Nanobody against a DUF4258 domain-containing protein: design notes, step by step

The target is the DUF4258 domain-containing protein from Nitrososphaerota; the sequence shown may be one domain of it.

Target sequence: MSSPKRYSIRLTRHARLRSQQRDISEKQIESIINSPIETVYDPREDNYKSYGLAIHPYTKNQAYLLIVHSKFNTAVWIISVMWTTKGILKRYGFSTI

Starting nanobody, numbered sequentially along the chain: EVQLQASGGGLVQPGGSLRLSCAASGISVRTNMMSWYRQAPGKQREVVATIIGRDFTEYQDSVEGRFTISRDMAKNTVYLQMNSLKPEDTAVYFCNAQSRFGDGGEYWGQGTQVTVSS

The two are predicted to dock like this:
Amino acid sequence: MSSPKRYSIRLTRHARLRSQQRDISEKQIESIINSPIETVYDPREDNYKSYGLAIHPYTKNQAYLLIVHSKFNTAVWIISVMWTTKGILKRYGFSTI
Amino acid sequence: EVQLQASGGGLVQPGGSLRLSCAASGISVRTNMMSWYRQAPGKQREVVATIIGRDFTEYQDSVEGRFTISRDMAKNTVYLQMNSLKPEDTAVYFCNAQSRFGDGGEYWGQGTQVTVSS
């Protein structure tokens, strides 16, 4: 490990509660933030949306995980996290879906 | 130079209301993560309310439902409306801003004293 990350990852209280409610681990969030399939800017909410694949805790199959985030100071702030579908991702304007 | 000017504190009775203001210059309240913190005597400073992006807000459990953070973009000002005040809300309140493009852009205002006592 030659260089530290430029940004830390921090969860808002809301995102922490959502991750617990939806059985999404901080490790899954970190993995997707560090290597998202795609990230888009949402001008309506003035934030970023990233998605990736993660193992769903009940089905044990890969599923889409969406993360809402913004960068402030030296951190990426996680605003919300949720399991999602291809259809919903297309509505957010992701091009790789 | 970034300046955050907090005002609106004072002495009120339990059940009363106050509105704190944080006038910003040198940064935009629209693009920064804006927060109110408070520090009671002998206690650590704690976050009370935060507003991020367009409309995301969150609050400490003890104030949710009683306090509301908001912004006026035209005045470049952040507010904290504090209703149903309790003696436990007595503290110095501080305005905080963190810049969007993070290389250490965090700014603090001077505190404003809120005292809730009968």
């Amino acid at each position: 490990m030659s260089s530290p990350k430029r940004y830390s990852i921090r969860l808002t209280r809301h995102a922490r509660l959502r991750s617990q409610q939806r059985d999404i681990s901080e490790k899954q969030i970190e993995s997707i933030i560090n290597s998202p399939i795609e990230t888009v800017y949402d001008p309506r909410e003035d934030n970023y949306k990233s998605y990736g694949l993660a193992i769903h805790p009940y089905t044990k199959n890969q599923a889409y995980l969406l993360i809402v985030h913004s960068k402030f100071n030296t951190a990426v702030w996680i605003i919300s996290v949720m399991w999602t579908t291809k259809g919903i991702l297309k509505r957010y304007g992701f091009s790789t879906i | 130079e970034v300046q955050l000017q907090a005002s609106g504190g004072g002495l009120v009775q339990p059940g009363g209301s106050l509105r704190l203001s944080c006038a910003a210059s040198g940064i935009s309240v629209r693009t920064n993560m804006m927060s109110w913190y408070r520090q009671a005597p002998g206690k650590q400073r704690e976050v009370v309310a935060t507003i991020i992006g367009r409309d995301f807000t969150e609050y400490q459990d003890s104030v949710e439902g009683r306090f509301t953070i908001s912004r006026d973009m035209a005045k470049n000002t952040v507010y904290l409306q504090m209703n149903s005040l309790k003696p436990e809300d007595t503290a110095v309140y501080f305005c905080n801003a963190q810049s969007r493009f993070g290389d250490g852009g965090e700014y603090w205002g001077q505190g404003t004293q809120v005292t809730v006592s009968s």

Wherever these notes speak of binding, they report a computer's prediction; the structures and outcomes alike were computed, not measured.

1. The first mutation was alanine in place of Gly53, in the binder's second binding loop (CDR2). The glycine sat lightly against the target's Glu45 and Asp46. Should the binder carry this alanine, its affinity for the target was predicted to fall. The model could not place the new complex reliably, so there are no new contacts to compare. A likely reason is bulk: alanine adds a side chain where glycine has none. The starting design remained the best design so far.

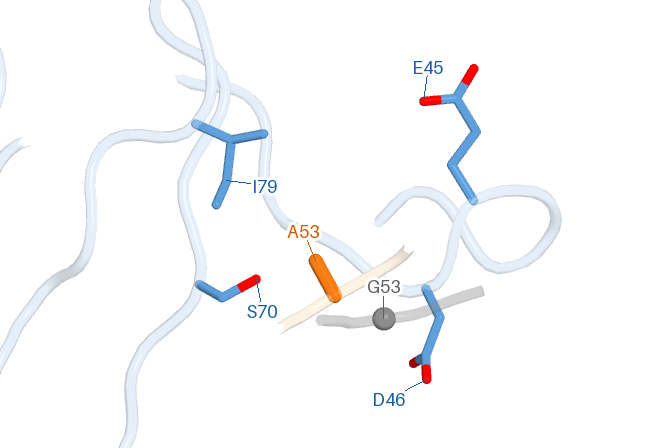
Alanine in place of Gly53, near the target's Glu45, Asp46, Ser70 and Ile79; the old side chain is gray, the new one orange and the target's residues blue. Each close-up shows one of several predicted models, with close polar atoms joined by dashes; the text goes by what most predictions agree on, which may be fewer bonds.

2. Next came leucine in place of Gln98, in the third binding loop (CDR3). The glutamine rested against the target's Asn73, a loop residue. Following this mutation, the complex with the target was predicted to be about as stable as before. Leucine kept the contact with Asn73 and added Phe72 and Trp77. Those two are aromatic, so a nonpolar neighbor plausibly suits them, yet the wider contact brought no predicted gain. The mutation was not carried forward.

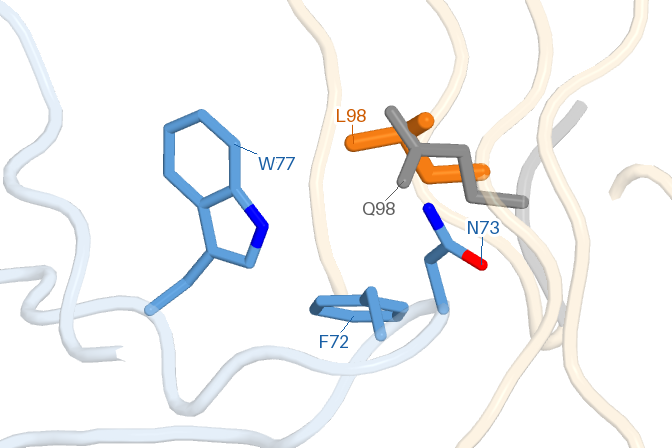
Leucine in place of Gln98, with the target's Phe72, Asn73 and Trp77.

3. This step paired isoleucine in place of Glu58, in CDR2, with phenylalanine in place of Gly104, in CDR3. The Glu58 side chain lay against the target's Thr12 and Arg13 and hydrogen-bonded to the backbone of Arg13 and His14. Gly104 only brushed Asn73. With both mutations, the binder was predicted to bind the target far less readily. No trustworthy pose came out, so the new contacts are unknown. Isoleucine cannot replace glutamate's charge or its hydrogen bonds, which may be part of the reason, but the pair was not separated here. The starting design stayed in front.

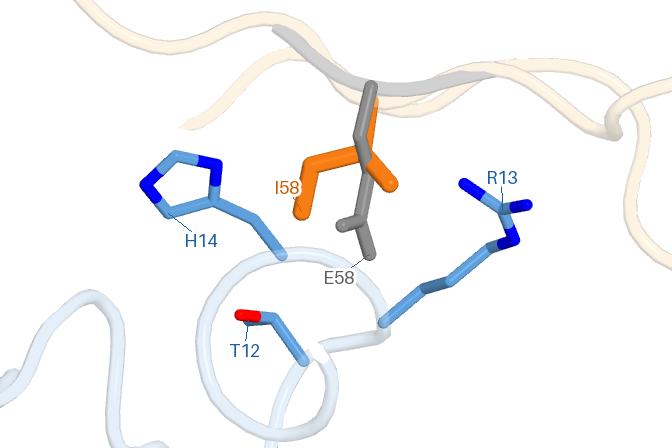
Isoleucine in place of Glu58, laid onto the earlier design's pose, with the target's Thr12, Arg13 and His14.

4. Position 58 was changed again, this time alone: arginine in place of Glu58. The glutamate's contacts were those just described, with Thr12, Arg13 and His14 at the start of the target's helix region. Should the binder carry this arginine, its affinity for the target was predicted to fall steeply. Again the modelled complex was too uncertain to read contacts from. The probable reason is charge: arginine sets a positive group near the target's own positive Arg13, where glutamate had offered a negative one. Glu58 was kept.

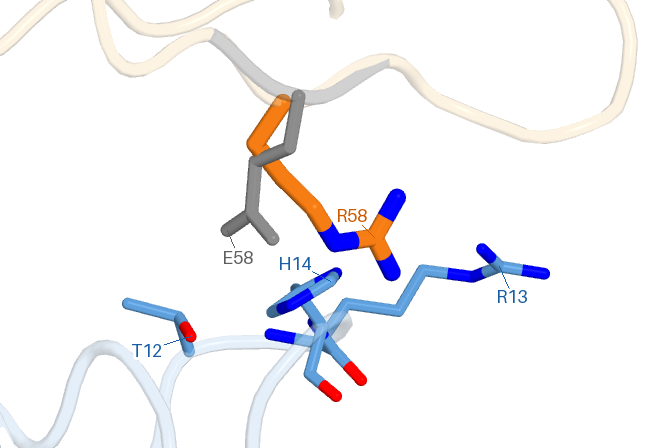
Arginine in place of Glu58, laid onto the earlier design's pose, with the target's Thr12, Arg13 and His14.

5. Two mutations were made together: alanine in place of Ile52, in CDR2, and isoleucine in place of Asp103, in CDR3. Ile52 lay against the target's Phe72, on a strand, while Asp103 made only slight contact with Asn73. Following the pair, the complex with the target was predicted to be far less stable. Its geometry could not be modelled with confidence. Alanine offers Phe72 a smaller nonpolar surface than isoleucine does, which may have contributed, but the share of each mutation is unknown. Neither was carried forward.

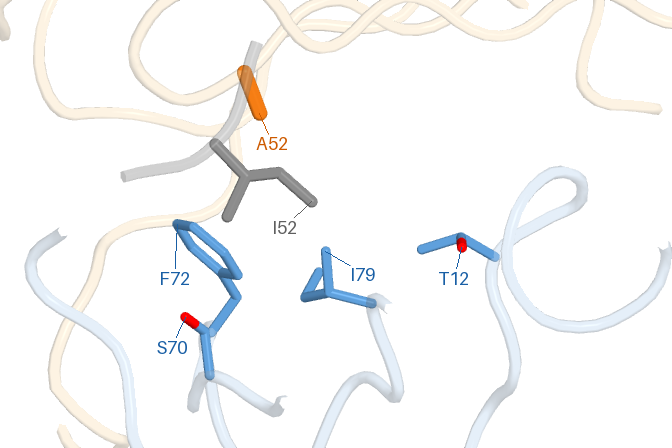
Alanine in place of Ile52, near the target's Thr12, Ser70, Phe72 and Ile79.

6. Two neighboring CDR3 glycines changed at once: valine in place of Gly104 and methionine in place of Gly105. Both glycines had touched the target's Asn73 only lightly. With the two mutations, the binder was predicted to bind the target less readily. Val104 held no lasting contact with the target, while Met105 lay against Asn73. Elsewhere, the binder's Arg100 side chain gained a hydrogen bond to the backbone of Asp46. These contacts do not explain the loss, and the two mutations cannot be told apart. The starting design was still the best design so far.

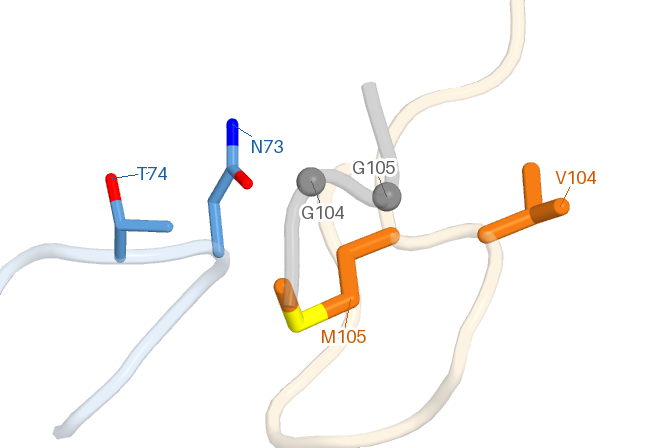
Valine in place of Gly104 and methionine in place of Gly105, with the target's Asn73 and Thr74.

7. This step joined glycine in place of Phe56, in CDR2, to aspartate in place of Ser99, in CDR3. Phe56 sat against the target's Thr12, His14 and Ile79. Ser99 shared a backbone-to-backbone hydrogen bond with Asn73. Should the binder carry both mutations, its affinity for the target was predicted to fall sharply. The new pose was too doubtful to interpret. Glycine has no side chain to fill the place of the phenylalanine ring, a likely part of the trouble, though the aspartate may have mattered too. Both original residues were retained.

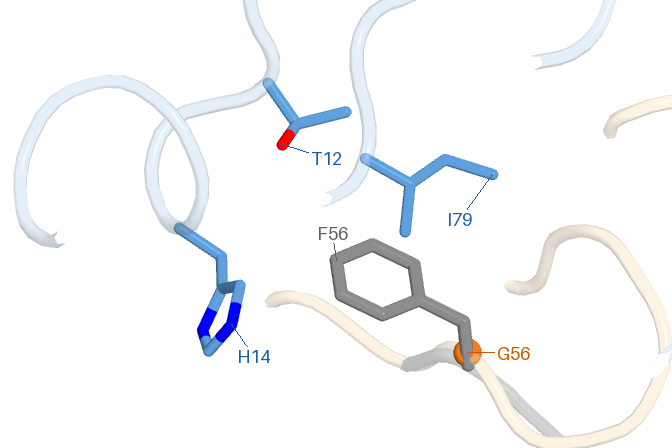
Glycine in place of Phe56, laid onto the earlier design's pose, with the target's Thr12, His14 and Ile79.

8. A single mutation followed: serine in place of Gly105, in CDR3. The glycine made slight contact with the target's Asn73. Following this mutation, the complex with the target was predicted to be less stable. Ser105 also made only slight contact with Asn73, so the contacts give no reason for the drop. Gly105 stayed in the best design so far.

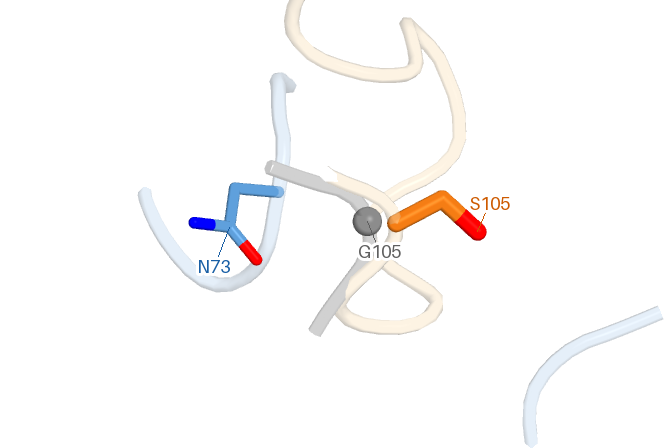
Serine in place of Gly105, with the target's Asn73.

9. Position 56 returned by itself, with asparagine in place of Phe56. As before, the phenylalanine lay against the target's Thr12, His14 and Ile79. With asparagine there, the binder was predicted to bind the target less readily. The new side chain kept its contact with Ile79 but lost those with Thr12 and His14. Asparagine is smaller and more polar than phenylalanine, which probably makes it a poorer partner for this patch. The phenylalanine was kept.

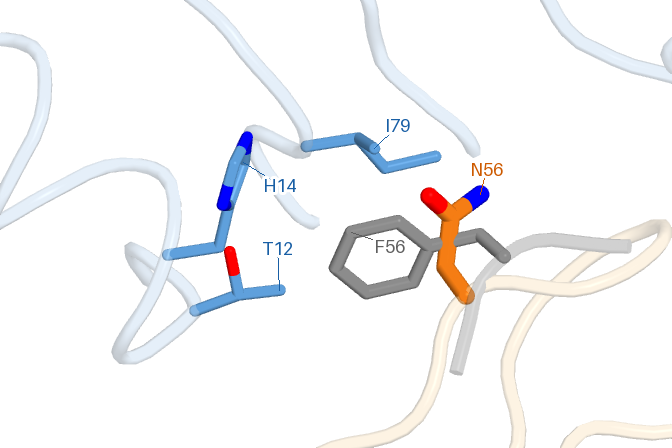
Asparagine in place of Phe56, with the target's Thr12, His14 and Ile79.

10. The next mutation was leucine in place of Asn32, in the first binding loop (CDR1). The asparagine grazed the target's Phe72 and little else. Should the binder carry this leucine, its affinity for the target was predicted to hold about steady. Leu32 also touched Phe72 only lightly, which fits a change of little consequence. It was not adopted, and the best design so far was still the starting one.

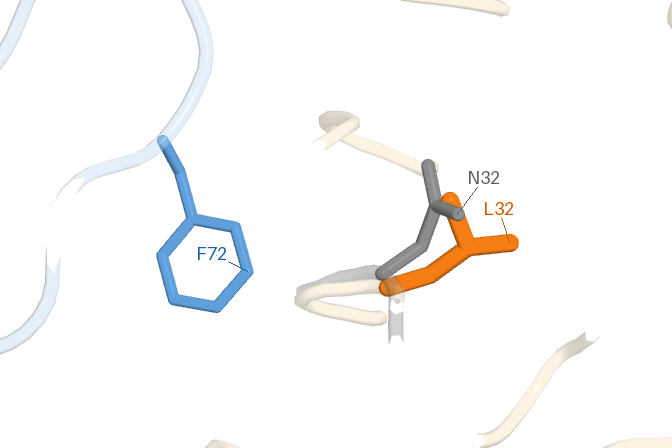
Leucine in place of Asn32, with the target's Phe72.

11. Histidine in place of Phe56, in CDR2, was combined with glycine in place of Arg100, in CDR3. Phe56 had its usual contacts with the target's Thr12, His14 and Ile79. Arg100 formed a salt bridge with Asp46 and lay against Phe72. Following both mutations, the complex with the target was predicted to be far less stable. The model gave no dependable view of the new interface. Glycine cannot supply the positive charge that had paired with Asp46, a plausible factor, but the histidine changed at the same time. Neither mutation was kept.

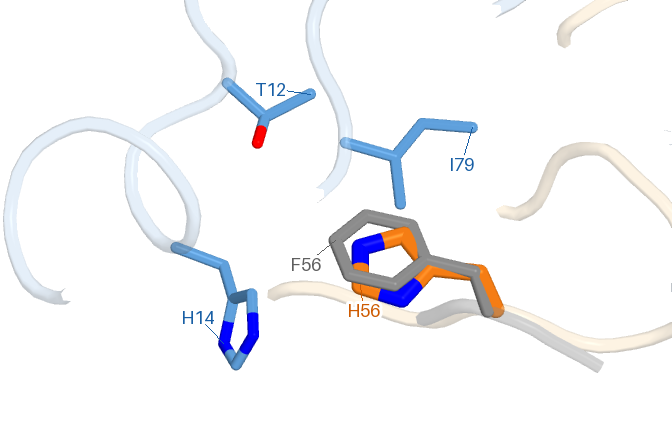
Histidine in place of Phe56, laid onto the earlier design's pose, with the target's Thr12, His14 and Ile79.

12. Serine in place of Asp55, in CDR2, was tried with alanine in place of Phe101, in CDR3. Asp55 had no lasting contact with the target, and Phe101 only skimmed Lys71 and Asn73. With both mutations, the binder was predicted to bind the target more readily. Ser55 formed a hydrogen bond with the target's Glu45. Ala101 settled against Tyr7 and Lys71 and made a backbone-to-backbone hydrogen bond with Lys71. In exchange, the Arg54 side chain lost its hydrogen bond to the backbone of Arg44, and Gln98 lost its closer contact with Asn73. Removing a negative charge near the acidic Glu45 may have helped, but the pair was never split, so the credit stays shared. Both mutations were carried forward as the new best design so far.

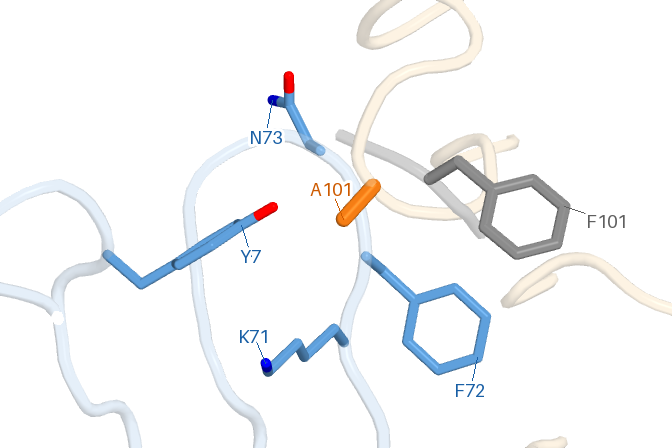
Alanine in place of Phe101, with the target's Tyr7, Lys71, Phe72 and Asn73.

13. On that design, alanine was put in place of Asn32, in CDR1. The asparagine still made only slight contact with the target's Phe72. Should the binder carry this alanine, its affinity for the target was predicted to rise. Ala32 touched Phe72 just as lightly, so the contacts do not explain the gain. Nor does lower polarity alone, since leucine here had been predicted to change little, though in the earlier design. Alanine was kept, and the best design so far now carried Ala32, Ser55 and Ala101.

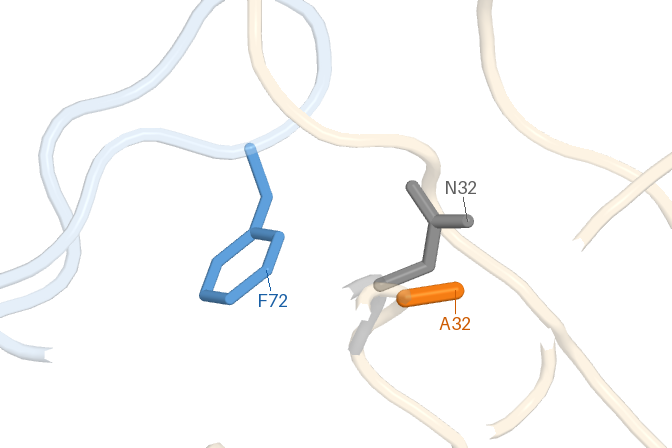
Alanine in place of Asn32, with the target's Phe72.

14. Leucine in place of Gly53, in CDR2, came together with threonine in place of Ala101, in CDR3. Gly53 lay lightly by the target's Glu45 and Asp46, while Ala101 had its contacts with Tyr7 and Lys71, including the backbone hydrogen bond to Lys71. Following the two mutations, the complex with the target was predicted to be far less stable. Leu53 reached Asn47 and Ile79, but Thr101 was left with a slight touch on Asn73. The hydrogen bonds from Arg54's backbone and from Ser55 to Glu45 also disappeared. Those losses probably mattered, though this step cannot say which mutation did more. Neither was carried forward.

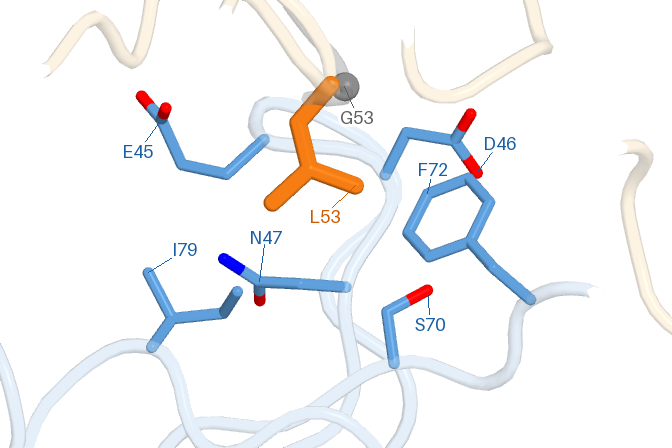
Leucine in place of Gly53, with the target's Glu45, Asp46, Asn47, Ser70, Phe72 and Ile79.

15. The same leucine in place of Gly53 was then tested alone, with Ala101 left as it was. The glycine's light contacts with Glu45 and Asp46 were unchanged from the previous step. With this one mutation, the binder was predicted to bind the target far less readily. Leu53 lay against Ile79, while Arg54 and Ser55 lost their contacts with Glu45, hydrogen bonds included. The leucine's bulk probably disturbed its neighbors. It was enough by itself for a large predicted loss; what the threonine had added remains unknown. Gly53 was kept.

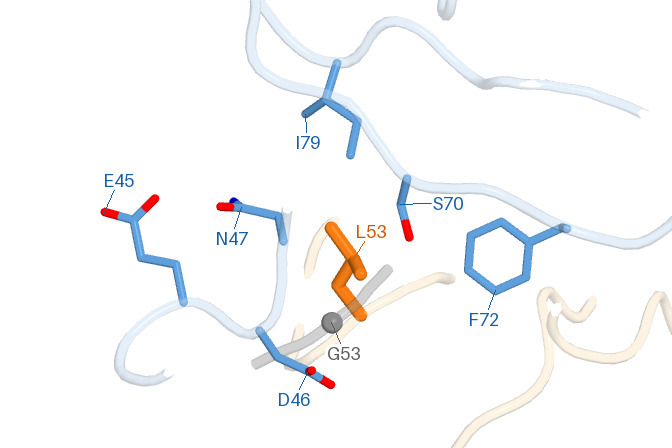
Leucine in place of Gly53 as a single mutation, with the target's Glu45, Asp46, Asn47, Ser70, Phe72 and Ile79.

16. Phenylalanine was placed in place of Met33, in CDR1. The methionine lay against the target's Phe72 and Trp77, both on strands. Should the binder carry this phenylalanine, its affinity for the target was predicted to fall heavily. Phe33 kept Trp77 and gained Thr12, but lost Phe72. Both residues are nonpolar, so the difference more likely lies in the size and stiffness of the ring. Met33 was retained.

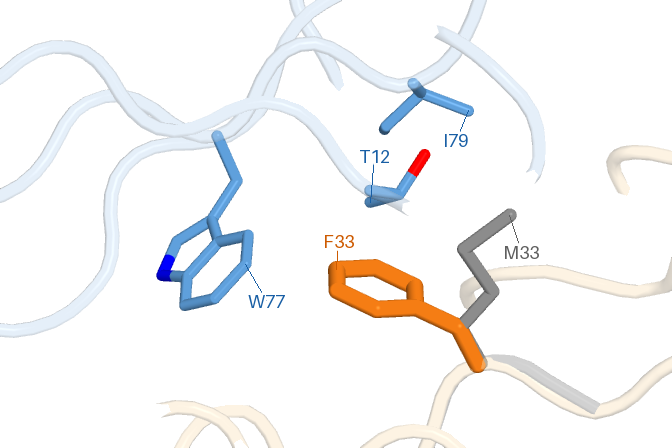
Phenylalanine in place of Met33, with the old binder laid onto the new pose and the target's Thr12, Trp77 and Ile79.

17. Two CDR3 mutations were paired: phenylalanine in place of Ser99 and leucine in place of Gly104. Ser99 held its backbone-to-backbone hydrogen bond with the target's Asn73, and Gly104 touched the same residue lightly. Following the pair, the complex with the target was predicted to be far less stable. Phe99 kept the backbone bond, Leu104 found no lasting contact, and Ile52 lost its contact with Ile79. Two large nonpolar side chains that gain no new target contact may be a burden, but their effects were not separated. The best design so far did not change.

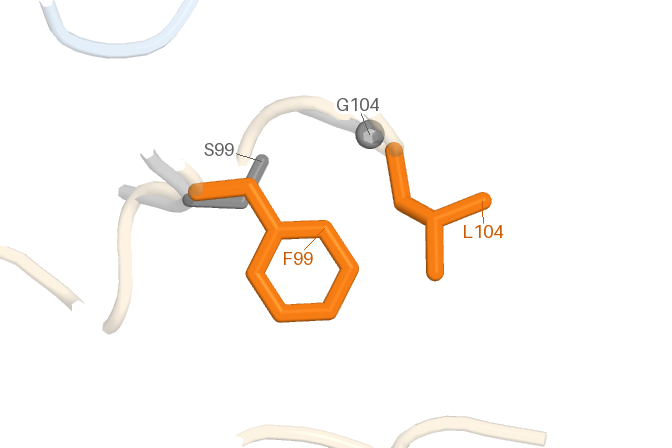
Phenylalanine in place of Ser99 and leucine in place of Gly104, with no target residue close enough to be drawn.

18. Isoleucine in place of Gln98 was joined by aspartate in place of Ala101, both in CDR3. Gln98 now made slight contact with the target's Phe72, Asn73 and Trp77, and Ala101 kept its contacts with Tyr7 and Lys71. With both mutations, the binder was predicted to bind the target less readily. Ile98 lay against Phe72 and Asn73. Asp101 kept the alanine's contacts and added a salt bridge with Lys5 and a hydrogen bond to Tyr7, while Ile52 lost Ile79. The added contacts do not account for a worse result, and the pair was not separated. Neither mutation was adopted.

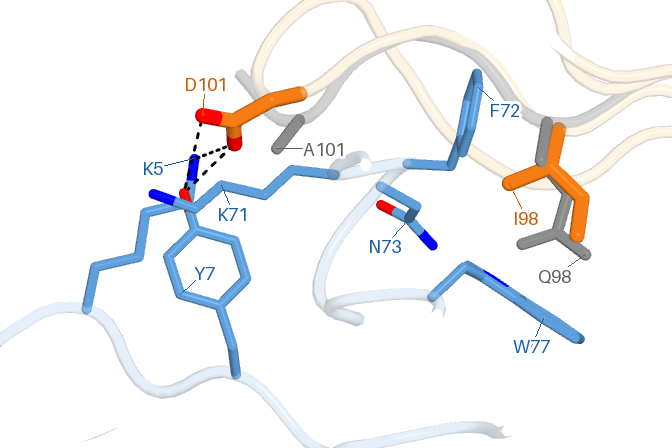
Isoleucine in place of Gln98 and aspartate in place of Ala101, with the target's Lys5, Tyr7, Lys71, Phe72, Asn73 and Trp77.

The best design overall was the one from step 13, with Ala32, Ser55 and Ala101. It was predicted to bind far more strongly than the starting design.

Final design: EVQLQASGGGLVQPGGSLRLSCAASGISVRTAMMSWYRQAPGKQREVVATIIGRSFTEYQDSVEGRFTISRDMAKNTVYLQMNSLKPEDTAVYFCNAQSRAGDGGEYWGQGTQVTVSS

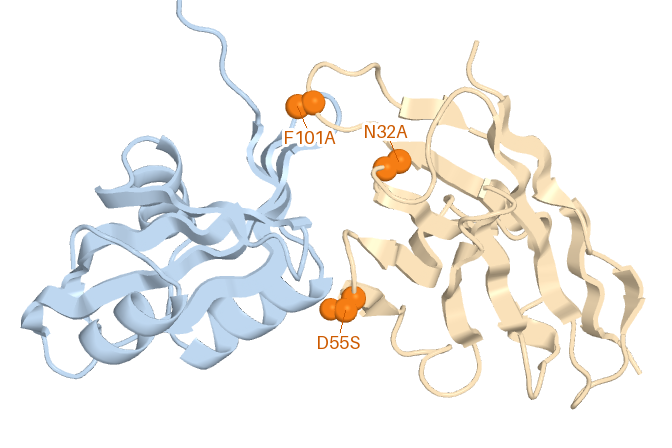
The whole final complex, with the target in pale blue, the binder in pale orange and the side chains that differ from the start as orange spheres.

What this target wants from a binder

The predictions favor an acidic residue at position 58, facing the target's Thr12, Arg13 and His14; arginine there alone was predicted to be far worse. Asp61, in the framework, also pairs with Arg13 in the model, but it was never varied.

The target's Phe72, Trp77 and Ile79 call for nonpolar side chains. Met33 and Ile52 fill that role, and the shape matters as well as the polarity, since phenylalanine at 33 was predicted to be much worse. Alanine at 52 was tried only in a pair. At 56, the large aromatic phenylalanine is favored over asparagine; glycine and histidine also did badly there, each alongside another mutation.

Gly53 is best left without a side chain: alanine was predicted to be worse and leucine far worse. Beside it, Arg54 and Ser55 hold Glu45. In CDR3, Arg100 offers a positive charge to Asp46, though its loss was tested only together with a change at 56.

The small residues of CDR3 also deserve caution. Serine in place of Gly105 was predicted to hurt, and larger residues at 104 failed in every pair that held them. Ser99 meets Asn73 through its backbone, and Ala101 meets Lys71 the same way; replacements at either were tried only in pairs, so their own effects remain open. Positions 32 and 98 look more tolerant, as leucine at either was predicted to change little, and alanine at 32 was favored for reasons the contacts do not show.